# Side-chain substitutions in an antibody Fv against a UPF0033 domain

The target is a small bacterial UPF0033 domain-containing protein, and the sequence studied may represent only one domain of it.

Target sequence: MADITIDVCGEVCPVPVMKTDEALSTMKTGQTLEVIVDYPPSKENVQRLATFRGNKIVEVKEEGEIIKILIEKA

Starting antibody Fv: VH: QVQLVQSGAEVKKPGASVKVSCKAFGYTLVRAYIHWVRQAPGQGLEWVGWINELNGKTRYAQKFQGRVTMTRDTSISTAYMELSRLRSDDTAVYYCARNILESKKKKISWGQGTMVTVSS VL: DIQMTQSPSSVSASVGDRVTIACQASQYIDNYLNWYQQRPGKAPQLLIYKASNLASGVPSRFSGSGSGTDFTLTINSLQPEDFATYYCQQRYVYPETFGGGTKLEIK

Modelled complex:
């Protein structure tokens, strides 16, 4: 279970990336963030943002039309 | 096993509106998107949009934006698509469809289709 | 909008034949490509999702391949029930768009 979860389903670029960046900026090293998206380009873009900021992508799961991205704050 | 049953055929004049219903049977509480797809006679398939049945969020193809409204009534497991300011090129069969996950595999359940005829 | 181009638009084949249908996206769609079968007078049915995964209940004679912009549906050892129209669909960006269809007819 992630420390923080943000649900950005229904949103398209750039909102999922912006919300992810905002959430990560408030987190401490070792905390986990789950980002939930339903727009396929966000899958790549959220990961790209997170790794650009130095964080670790722990897991990417696809469940039906939902994509869940688990990120660990560096 | 999800079954989708749609309302019956409609005949409309240009300028009118139509509201098509899509009732789900065997519905379980999961995150669900009801897609609407249409097919003009003798033509291919065209995506209209979707509604998330749990929270009511919608996404429409740009060409329908401003003319289509998708709603749902969770108490009777029913989704609706209303199309306004109808014109003759809106004549089509309108399908609702829902993704289902069966034994780790994806399936799509489709309604039987609703013929909407727009003629003067 | 992403345009989906199917080829051929129609094909004649015999029971037992192998048929290949192509679908090309005008832009990158990763593997967010579905294939559908539609028999006359019926709703479409999902065959393949995410380019290569068989949908529930679909016979193994159907297979899909490709990624990016170029995709293929293959049907091995055609059966009488396979004579139908086939559509590809991208589900990567909005609006979701379908190819123009490929009608598979009995020779």
């Amino acid at each position: 279970m992630a420390d923080i979860t943000i649900d950005v389903c229904g949103e398209v670029c750039p909102v999922p990336v912006m919300k992810t960046d905002e959430a990560l900026s408030t987190m401490k090293t070792g905390q986990t963030l789950e980002v939930i998206v339903d727009y396929p380009p966000s899958k790549e873009n959220v990961q790209r943002l997170a790794t650009f900021r130095g964080n670790k992508i722990v897991e990417v799961k696809e469940e039906g039309e939902i994509i869940k991205i688990l990120i660990e704050k560096a | 096993q999800v079954q989708l049953v749609q309302s019956g055929a409609e005949v409309k004049k240009p300028g009118a509106s139509v509201k098509v219903s899509c009732k789900a049977f065997g519905y379980t509480l999961v995150r669900a998107y009801i897609h609407w797809v249409r097919q003009a006679p003798g033509q291919g398939l065209e995506w209209v949009g979707w509604i998330n049945e749990l929270n009511g969020k919608t996404r429409y193809a740009q060409k329908f934006q401003g003319r289509v409204t998708m709603t749902r009534d969770t108490s009777i497991s029913t989704a609706y698509m209303e199309l306004s300011r109808l014109r003759s090129d809106d004549t089509a069969v309108y399908y609702c469809a829902r993704n289902i996950l069966e034994s780790k595999k994806k399936k799509i359940s489709w309604g039987q289709g609703t013929m909407v005829t727009v003629s003067s | 909008d992403i345009q989906m181009t199917q080829s051929p638009s129609s094909v004649s084949a015999s029971v037992g034949d192998r048929v290949t249908i192509a679908c090309q996206a005008s832009q990158y769609i990763d593997n967010y490509l579905n294939w559908y079968q539609q028999r006359p007078g019926k709703a479409p049915q999902l065959l393949i999702y995410k380019a290569s995964n068989l949908a529930s209940g679909v016979p193994s004679r159907f297979s899909g391949s490709g990624s990016g912009t170029d995709f293929t549906l293959t049907i091995n050892s055609l059966q009488p029930e396979d004579f139908a129209t086939y559509y590809c669909q991208q589900r990567y960006v909005y609006p979701e768009t379908f190819g123009g269809g490929t009608k598979l007819e009995i020779k």

The site combines a loop at Cys9 to Val12, a stretch from Asp38 through Tyr39 into a helix beginning with Pro40 and Pro41, and a turn between strands around Glu65. Binder residues carry the prefix H: for the heavy chain or L: for the light, and residues without a prefix belong to the target. Numbering is sequential along each chain. Every structure and outcome here reflects a computed view of the interface, not a laboratory measurement.

## 1. H:N52D/L:R91Y/L:V93I

With H:N52D/L:R91Y/L:V93I in the binder, predicted binding worsens, and the starting design remains the current lead. L:Arg91 in CDR-L3 forms a salt bridge with Glu65, whereas tyrosine there only grazes Pro40. Nearby, L:Val93 rests against Tyr39, but the larger isoleucine merely brushes Tyr39 and Pro41. Neither H:Asn52 nor H:Asp52, in CDR-H2, makes a lasting contact. The lost salt bridge is a likely cause, although the substitutions are not tested separately.

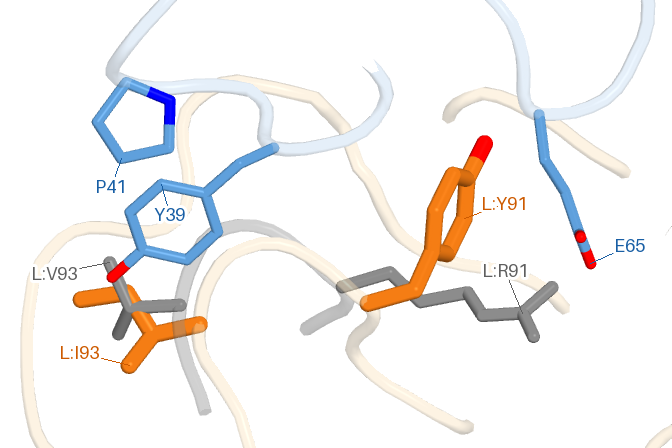
L:V93I and L:R91Y beside Tyr39, Pro41 and Glu65, with old side chains in gray, new ones in orange and target residues in blue. Only one of the repeated predictions is pictured each time, with dashes for its possible hydrogen bonds; the text goes by what most predictions agree on, which may be fewer bonds.

## 2. H:Y33R/L:R91N

For H:Y33R/L:R91N, the binding prediction is unfavorable, and the pair is dropped. H:Tyr33 in CDR-H1 hydrogen-bonds to Asp38 and lies against Asp38, Glu65 and Ile66. Arginine gives up Ile66 but forms salt bridges with Asp38 and Glu65. The short, neutral L:Asn91 loses Glu65 and only skims Pro40. New charge pairing from the heavy chain apparently cannot repay what the variant surrenders.

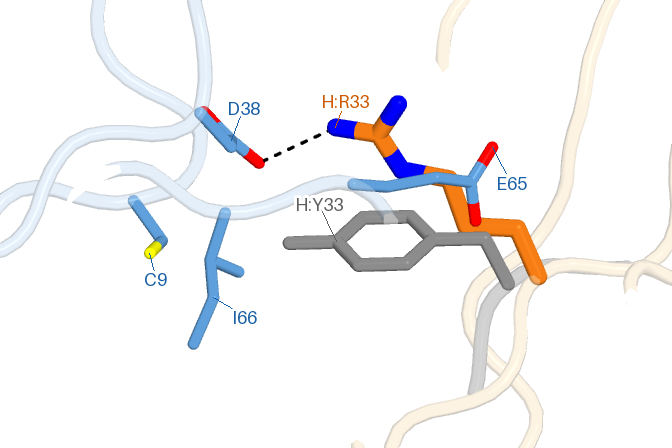
H:Y33R with Cys9, Asp38, Glu65 and Ile66.

## 3. H:R31H/H:N99D/L:R91K

Variant H:R31H/H:N99D/L:R91K has a predicted affinity similar to that of the current lead, which stays in place. L:Lys91 preserves the salt bridge to Glu65, suggesting that positive charge matters more here than the shape of arginine. In CDR-H3, H:Asn99 touches and hydrogen-bonds to Glu65, while aspartate sets a like charge beside it. The contacts do not explain why this costs so little. Neither H:Arg31 nor H:His31, in CDR-H1, engages the target steadily.

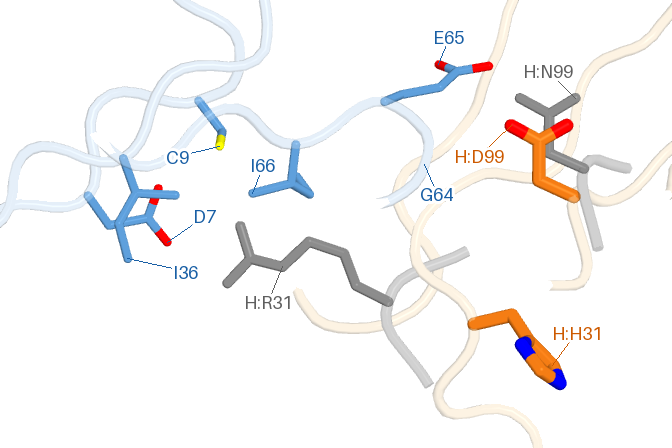
H:N99D and H:R31H with target residues including Asp7, Cys9 and Glu65.

## 4. H:Y33R/H:N99F/L:Y92I

The H:Y33R/H:N99F/L:Y92I mutant looks like a step backward in modelled binding and is set aside. H:Arg33 again pairs with Asp38 and Glu65, while H:Phe99 touches Glu65 without the former hydrogen bond. In CDR-L3, L:Tyr92 covers Pro40 and Pro41. Isoleucine instead contacts Tyr39 and Pro41, and its backbone hydrogen-bonds to Tyr39.

The pose also shifts. H:Asn55 gains a hydrogen bond to Asp7, but Glu62 loses its hydrogen bond from L:Tyr32 and its salt bridge with L:Lys50, L:Val93 leaves Tyr39, and H:Arg31 approaches the like-charged Lys68. These wider losses may outweigh the gains.

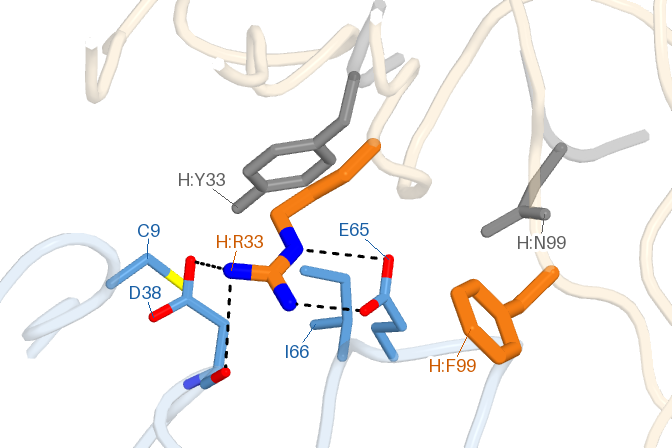
H:Y33R and H:N99F with Cys9, Asp38, Glu65 and Ile66.

## 5. H:R31W/H:Y33M

With H:R31W/H:Y33M in CDR-H1, predicted binding worsens sharply, and the current lead stands. The variant has no reliable pose, so its contacts are unknown. Methionine cannot reproduce the hydrogen bond from H:Tyr33 to Asp38, which is one plausible cause. H:Arg31 has no stable contact to lose, but a bulky tryptophan there could also contribute.

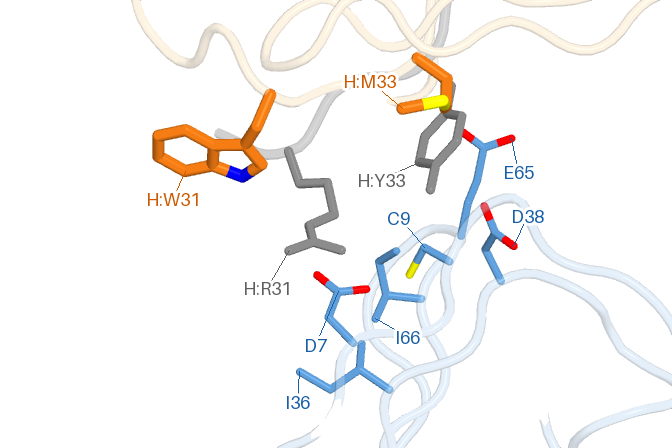
H:Y33M and H:R31W laid onto the current lead's pose, near Asp7, Cys9, Asp38 and Glu65.

## 6. L:Y32F

For L:Y32F, the binding prediction is strongly unfavorable, and tyrosine stays. L:Tyr32 in CDR-L1 sets its ring against Pro40 and hydrogen-bonds to Glu62. Phenylalanine lacks only the hydroxyl, yet the variant can no longer be placed on the target with confidence. Because the substitution is made alone, it points to the hydroxyl as important, probably as a donor to the acidic surface.

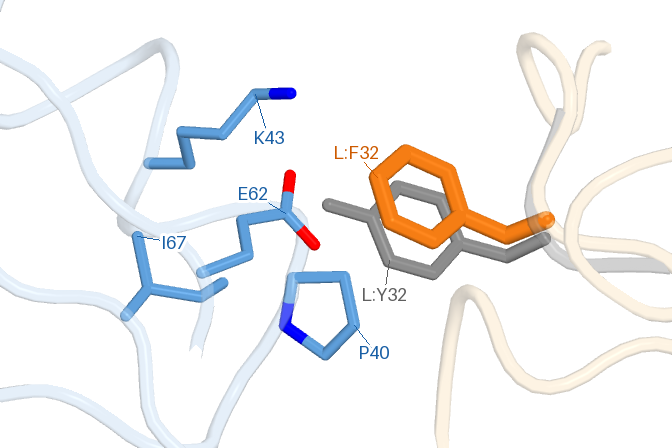
L:Y32F superimposed on the current lead's pose, with Pro40, Lys43, Glu62 and Ile67.

## 7. H:R31G/H:Y33F

Variant H:R31G/H:Y33F has a far lower predicted affinity than the current lead and is discarded. No dependable pose emerges. H:Phe33 retains the ring but cannot hydrogen-bond to Asp38, which suggests, as methionine does, that nonpolar bulk is not enough here. H:Gly31 may also loosen the loop, so the loss cannot be assigned to the hydroxyl alone.

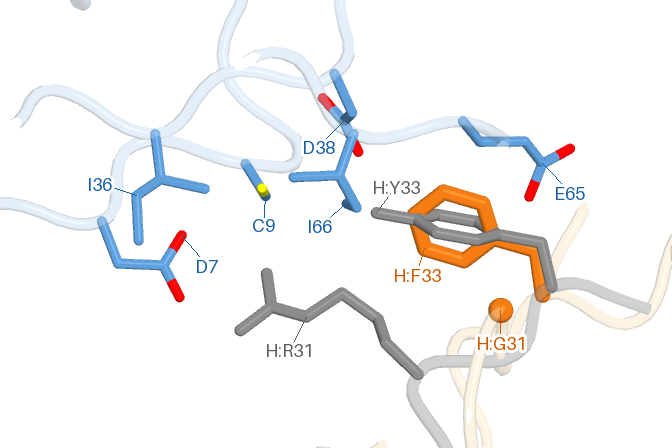
H:Y33F and H:R31G with target residues including Asp7, Asp38, Glu65 and Ile66.

## 8. H:K57E

With H:K57E in the binder, computed binding worsens greatly, and the substitution is not kept. H:Lys57 in CDR-H2 hydrogen-bonds to the backbone of Cys9, whereas the glutamate variant has no trustworthy pose. A carboxylate cannot donate that bond, and it would bring negative charge toward a loop that already carries Glu11. Either effect could account for the result.

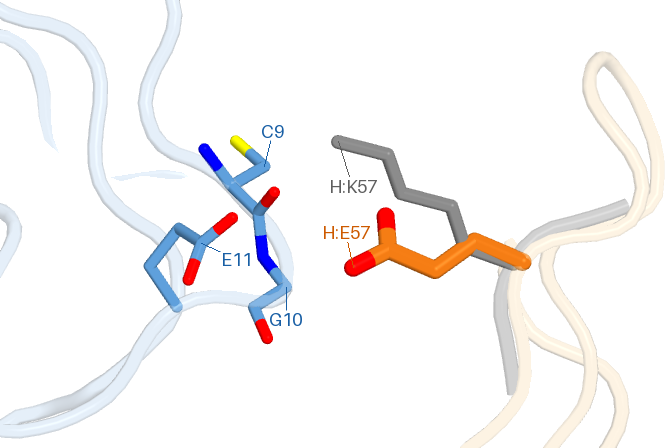
H:K57E laid onto the current lead's pose, beside Cys9, Gly10 and Glu11.

## 9. H:R31M/H:H35S/L:Y92L

For H:R31M/H:H35S/L:Y92L, the computed verdict on binding is very unfavorable, leaving the current lead unchanged. The variant's placement is uncertain, so only the old contacts offer clues. H:His35 in CDR-H1 hydrogen-bonds to Glu65, which serine may be too short to reach. L:Tyr92 offers Pro40 and Pro41 an aromatic ring, a good partner for proline that leucine lacks. H:Arg31 has no persistent contact. The share of each substitution is unresolved.

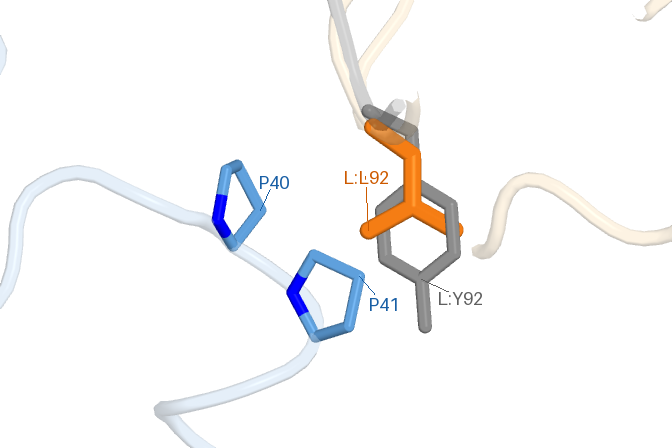
L:Y92L superimposed on the current lead's pose, with Pro40 and Pro41.

## 10. H:Y33K/H:K57Q/L:E96Y

Variant H:Y33K/H:K57Q/L:E96Y has a higher predicted affinity and becomes the current lead. H:Lys33 exchanges the tyrosine's contacts for a salt bridge with Asp38. H:Gln57 keeps the hydrogen bond to the Cys9 backbone and also settles against Gly10, so a neutral donor appears sufficient there.

In CDR-L3, L:Glu96 has no stable contact, while tyrosine lightly touches Asp38, Tyr39 and Pro40. The backbone of nearby L:Tyr94 gains a hydrogen bond to Tyr39. Removing a carboxylate near this acidic site may help, but no single substitution can be credited.

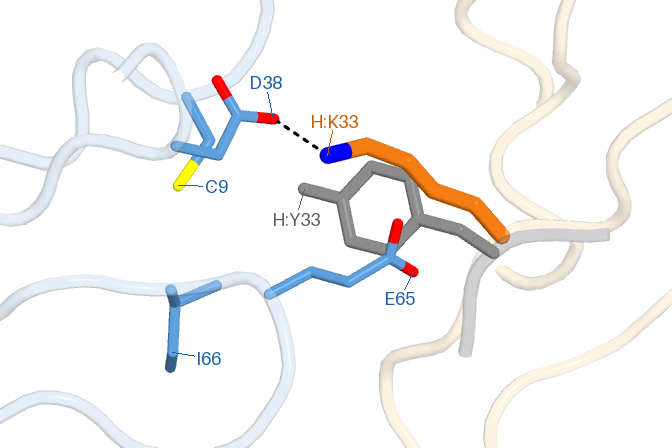
H:Y33K with Cys9, Asp38, Glu65 and Ile66.

## 11. L:D30Y

The L:D30Y mutant looks like an even trade in predicted binding and is not carried forward. L:Asp30 in CDR-L1 sits near the like-charged Glu44. Tyrosine removes that apposition, lies against Glu44 and hydrogen-bonds to Arg48. Elsewhere, L:Tyr32 switches its hydrogen bond from Glu62 to Glu44, H:Lys33 gains packing with Asp38 and H:His35 with Glu65, and H:Trp50 and H:Gln57 lose theirs with Gly10. Gains and losses seem to cancel.

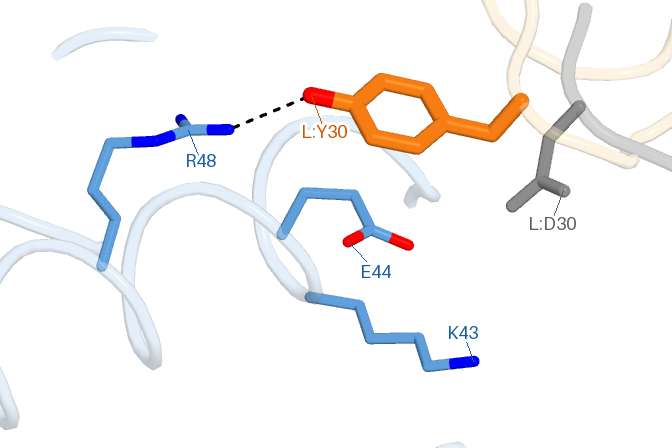
L:D30Y with Lys43, Glu44 and Arg48.

## 12. H:N99V/H:K106P

With H:N99V/H:K106P in CDR-H3, predicted binding improves, and both substitutions enter the current lead. H:Val99 gives up the asparagine's hydrogen bond and only brushes Glu65. Neither H:Lys106 nor H:Pro106 holds a contact with the target, although H:Gln57 gains a hydrogen bond to the Gly10 backbone. The local contacts do not explain the improvement. Proline and the branched valine both restrict backbone motion, so they may favor a suitable loop shape.

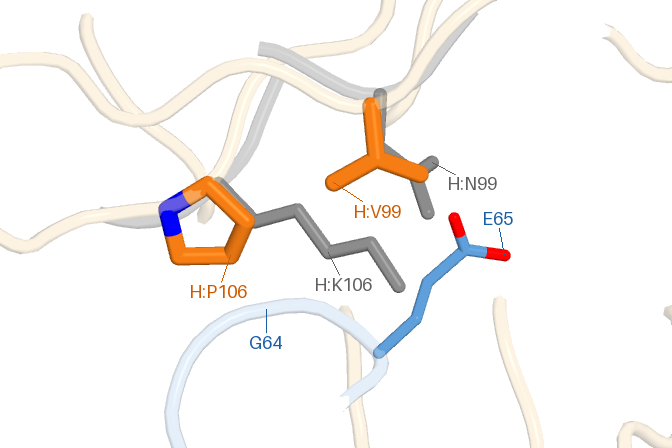
H:N99V and H:K106P with Gly64 and Glu65.

## 13. H:K33S/H:V99Y/L:Y96W

For H:K33S/H:V99Y/L:Y96W, the binding prediction is unfavorable, and none of the substitutions is kept. H:Ser33 loses the salt bridge to Asp38 and finds no replacement. H:Tyr99 makes fuller contact with Glu65, but L:Trp96 loses the light touch on Tyr39, and H:Gln57 no longer bonds to the Gly10 backbone. Losing the link to Asp38 is a plausible cause. Both variants with an aromatic residue at H:99 also fare worse, though each carries other changes.

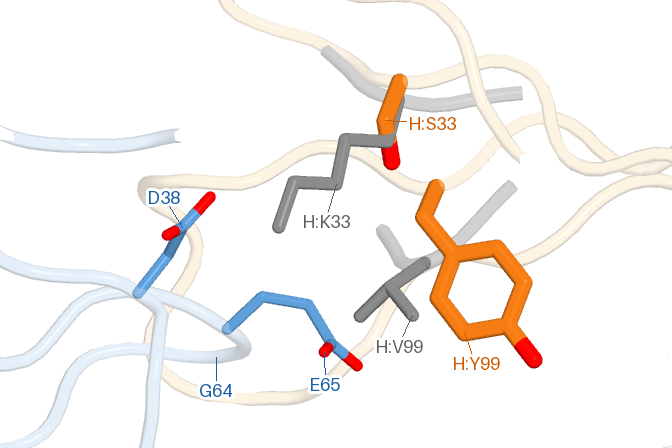
H:V99Y and H:K33S with Asp38, Gly64 and Glu65.

## 14. H:R31G/L:Y32V

Variant H:R31G/L:Y32V has a much lower predicted affinity than the current lead and is dropped. In the current lead, unlike the starting design, H:Arg31 forms a salt bridge with Asp7 and rests against Cys9. L:Tyr32 contacts Pro40 and Glu62 and hydrogen-bonds to Lys43 and Glu62. Glycine and valine cannot supply these polar side-chain interactions, and no reliable pose results. Given the effect of L:Y32F, losing the tyrosine could be enough, though the missing arginine may add to it.

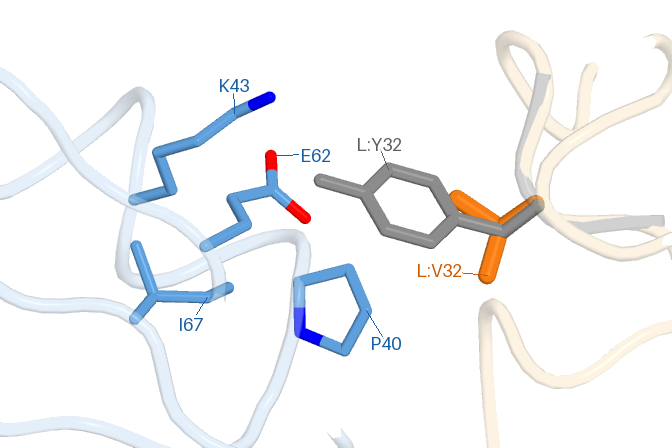
L:Y32V laid onto the current lead's pose, with Pro40, Lys43, Glu62 and Ile67.

## 15. H:K33Y

The H:K33Y mutant looks like an improvement in predicted binding and becomes the current lead. Restoring the starting residue replaces the salt bridge to Asp38 with a hydrogen bond and close packing, and adds a hydrogen bond to the Gly10 backbone. A ring with a polar tip appears to suit this position better than a flexible cation. The gain in variant 10 therefore probably comes from one or both of its other substitutions.

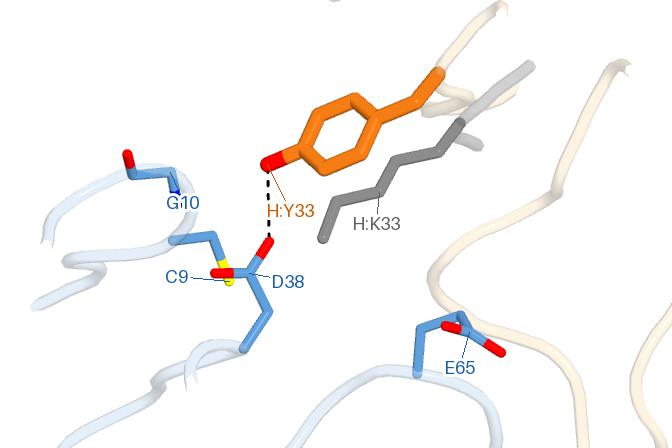
H:K33Y with Cys9, Gly10, Asp38 and Glu65.

## The resulting design

Variant 15 is the best of the series, with a confidently modelled interface and far better predicted binding than the starting design. It differs from the start by H:K57Q/H:N99V/H:K106P/L:E96Y.

Final sequence: VH: QVQLVQSGAEVKKPGASVKVSCKAFGYTLVRAYIHWVRQAPGQGLEWVGWINELNGQTRYAQKFQGRVTMTRDTSISTAYMELSRLRSDDTAVYYCARVILESKKPKISWGQGTMVTVSS VL: DIQMTQSPSSVSASVGDRVTIACQASQYIDNYLNWYQQRPGKAPQLLIYKASNLASGVPSRFSGSGSGTDFTLTINSLQPEDFATYYCQQRYVYPYTFGGGTKLEIK

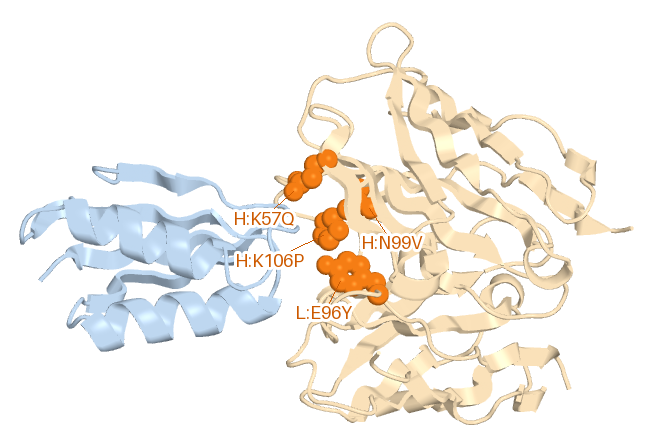
The whole final complex, with the target in pale blue, the binder in pale orange and side chains that differ from the start as orange spheres.

## What this target wants from a binder

The predictions favor hydrogen-bond donors and positive charges facing the site's acids. The clearest preferences are tyrosine at L:32, spanning Pro40, Lys43 and Glu62, and tyrosine at H:33, linking Asp38 to Gly10. Glu65 appears to want a cation at L:91, either arginine or lysine. In the final model, H:Arg31 also pairs with Asp7, and L:Lys50 with Glu62.

Around these polar contacts, L:Tyr92, L:Val93 and L:Tyr94 cover the patch formed by Val12, Tyr39, Pro40 and Pro41, while H:Leu101 and H:Ser103 bond backbone to backbone with Glu65 and Gly64. The loop at Gly10 favors a donor such as glutamine at H:57. That glutamine, L:Tyr96, H:Val99 and H:Pro106 are supported only as parts of combined changes.

The predictions argue most directly against removing the L:Tyr32 hydroxyl or placing glutamate at H:57. With less certainty, they also disfavor a neutral residue at L:91, a short or nonpolar one at H:33, an aliphatic one at L:92 and a large aromatic one at H:99.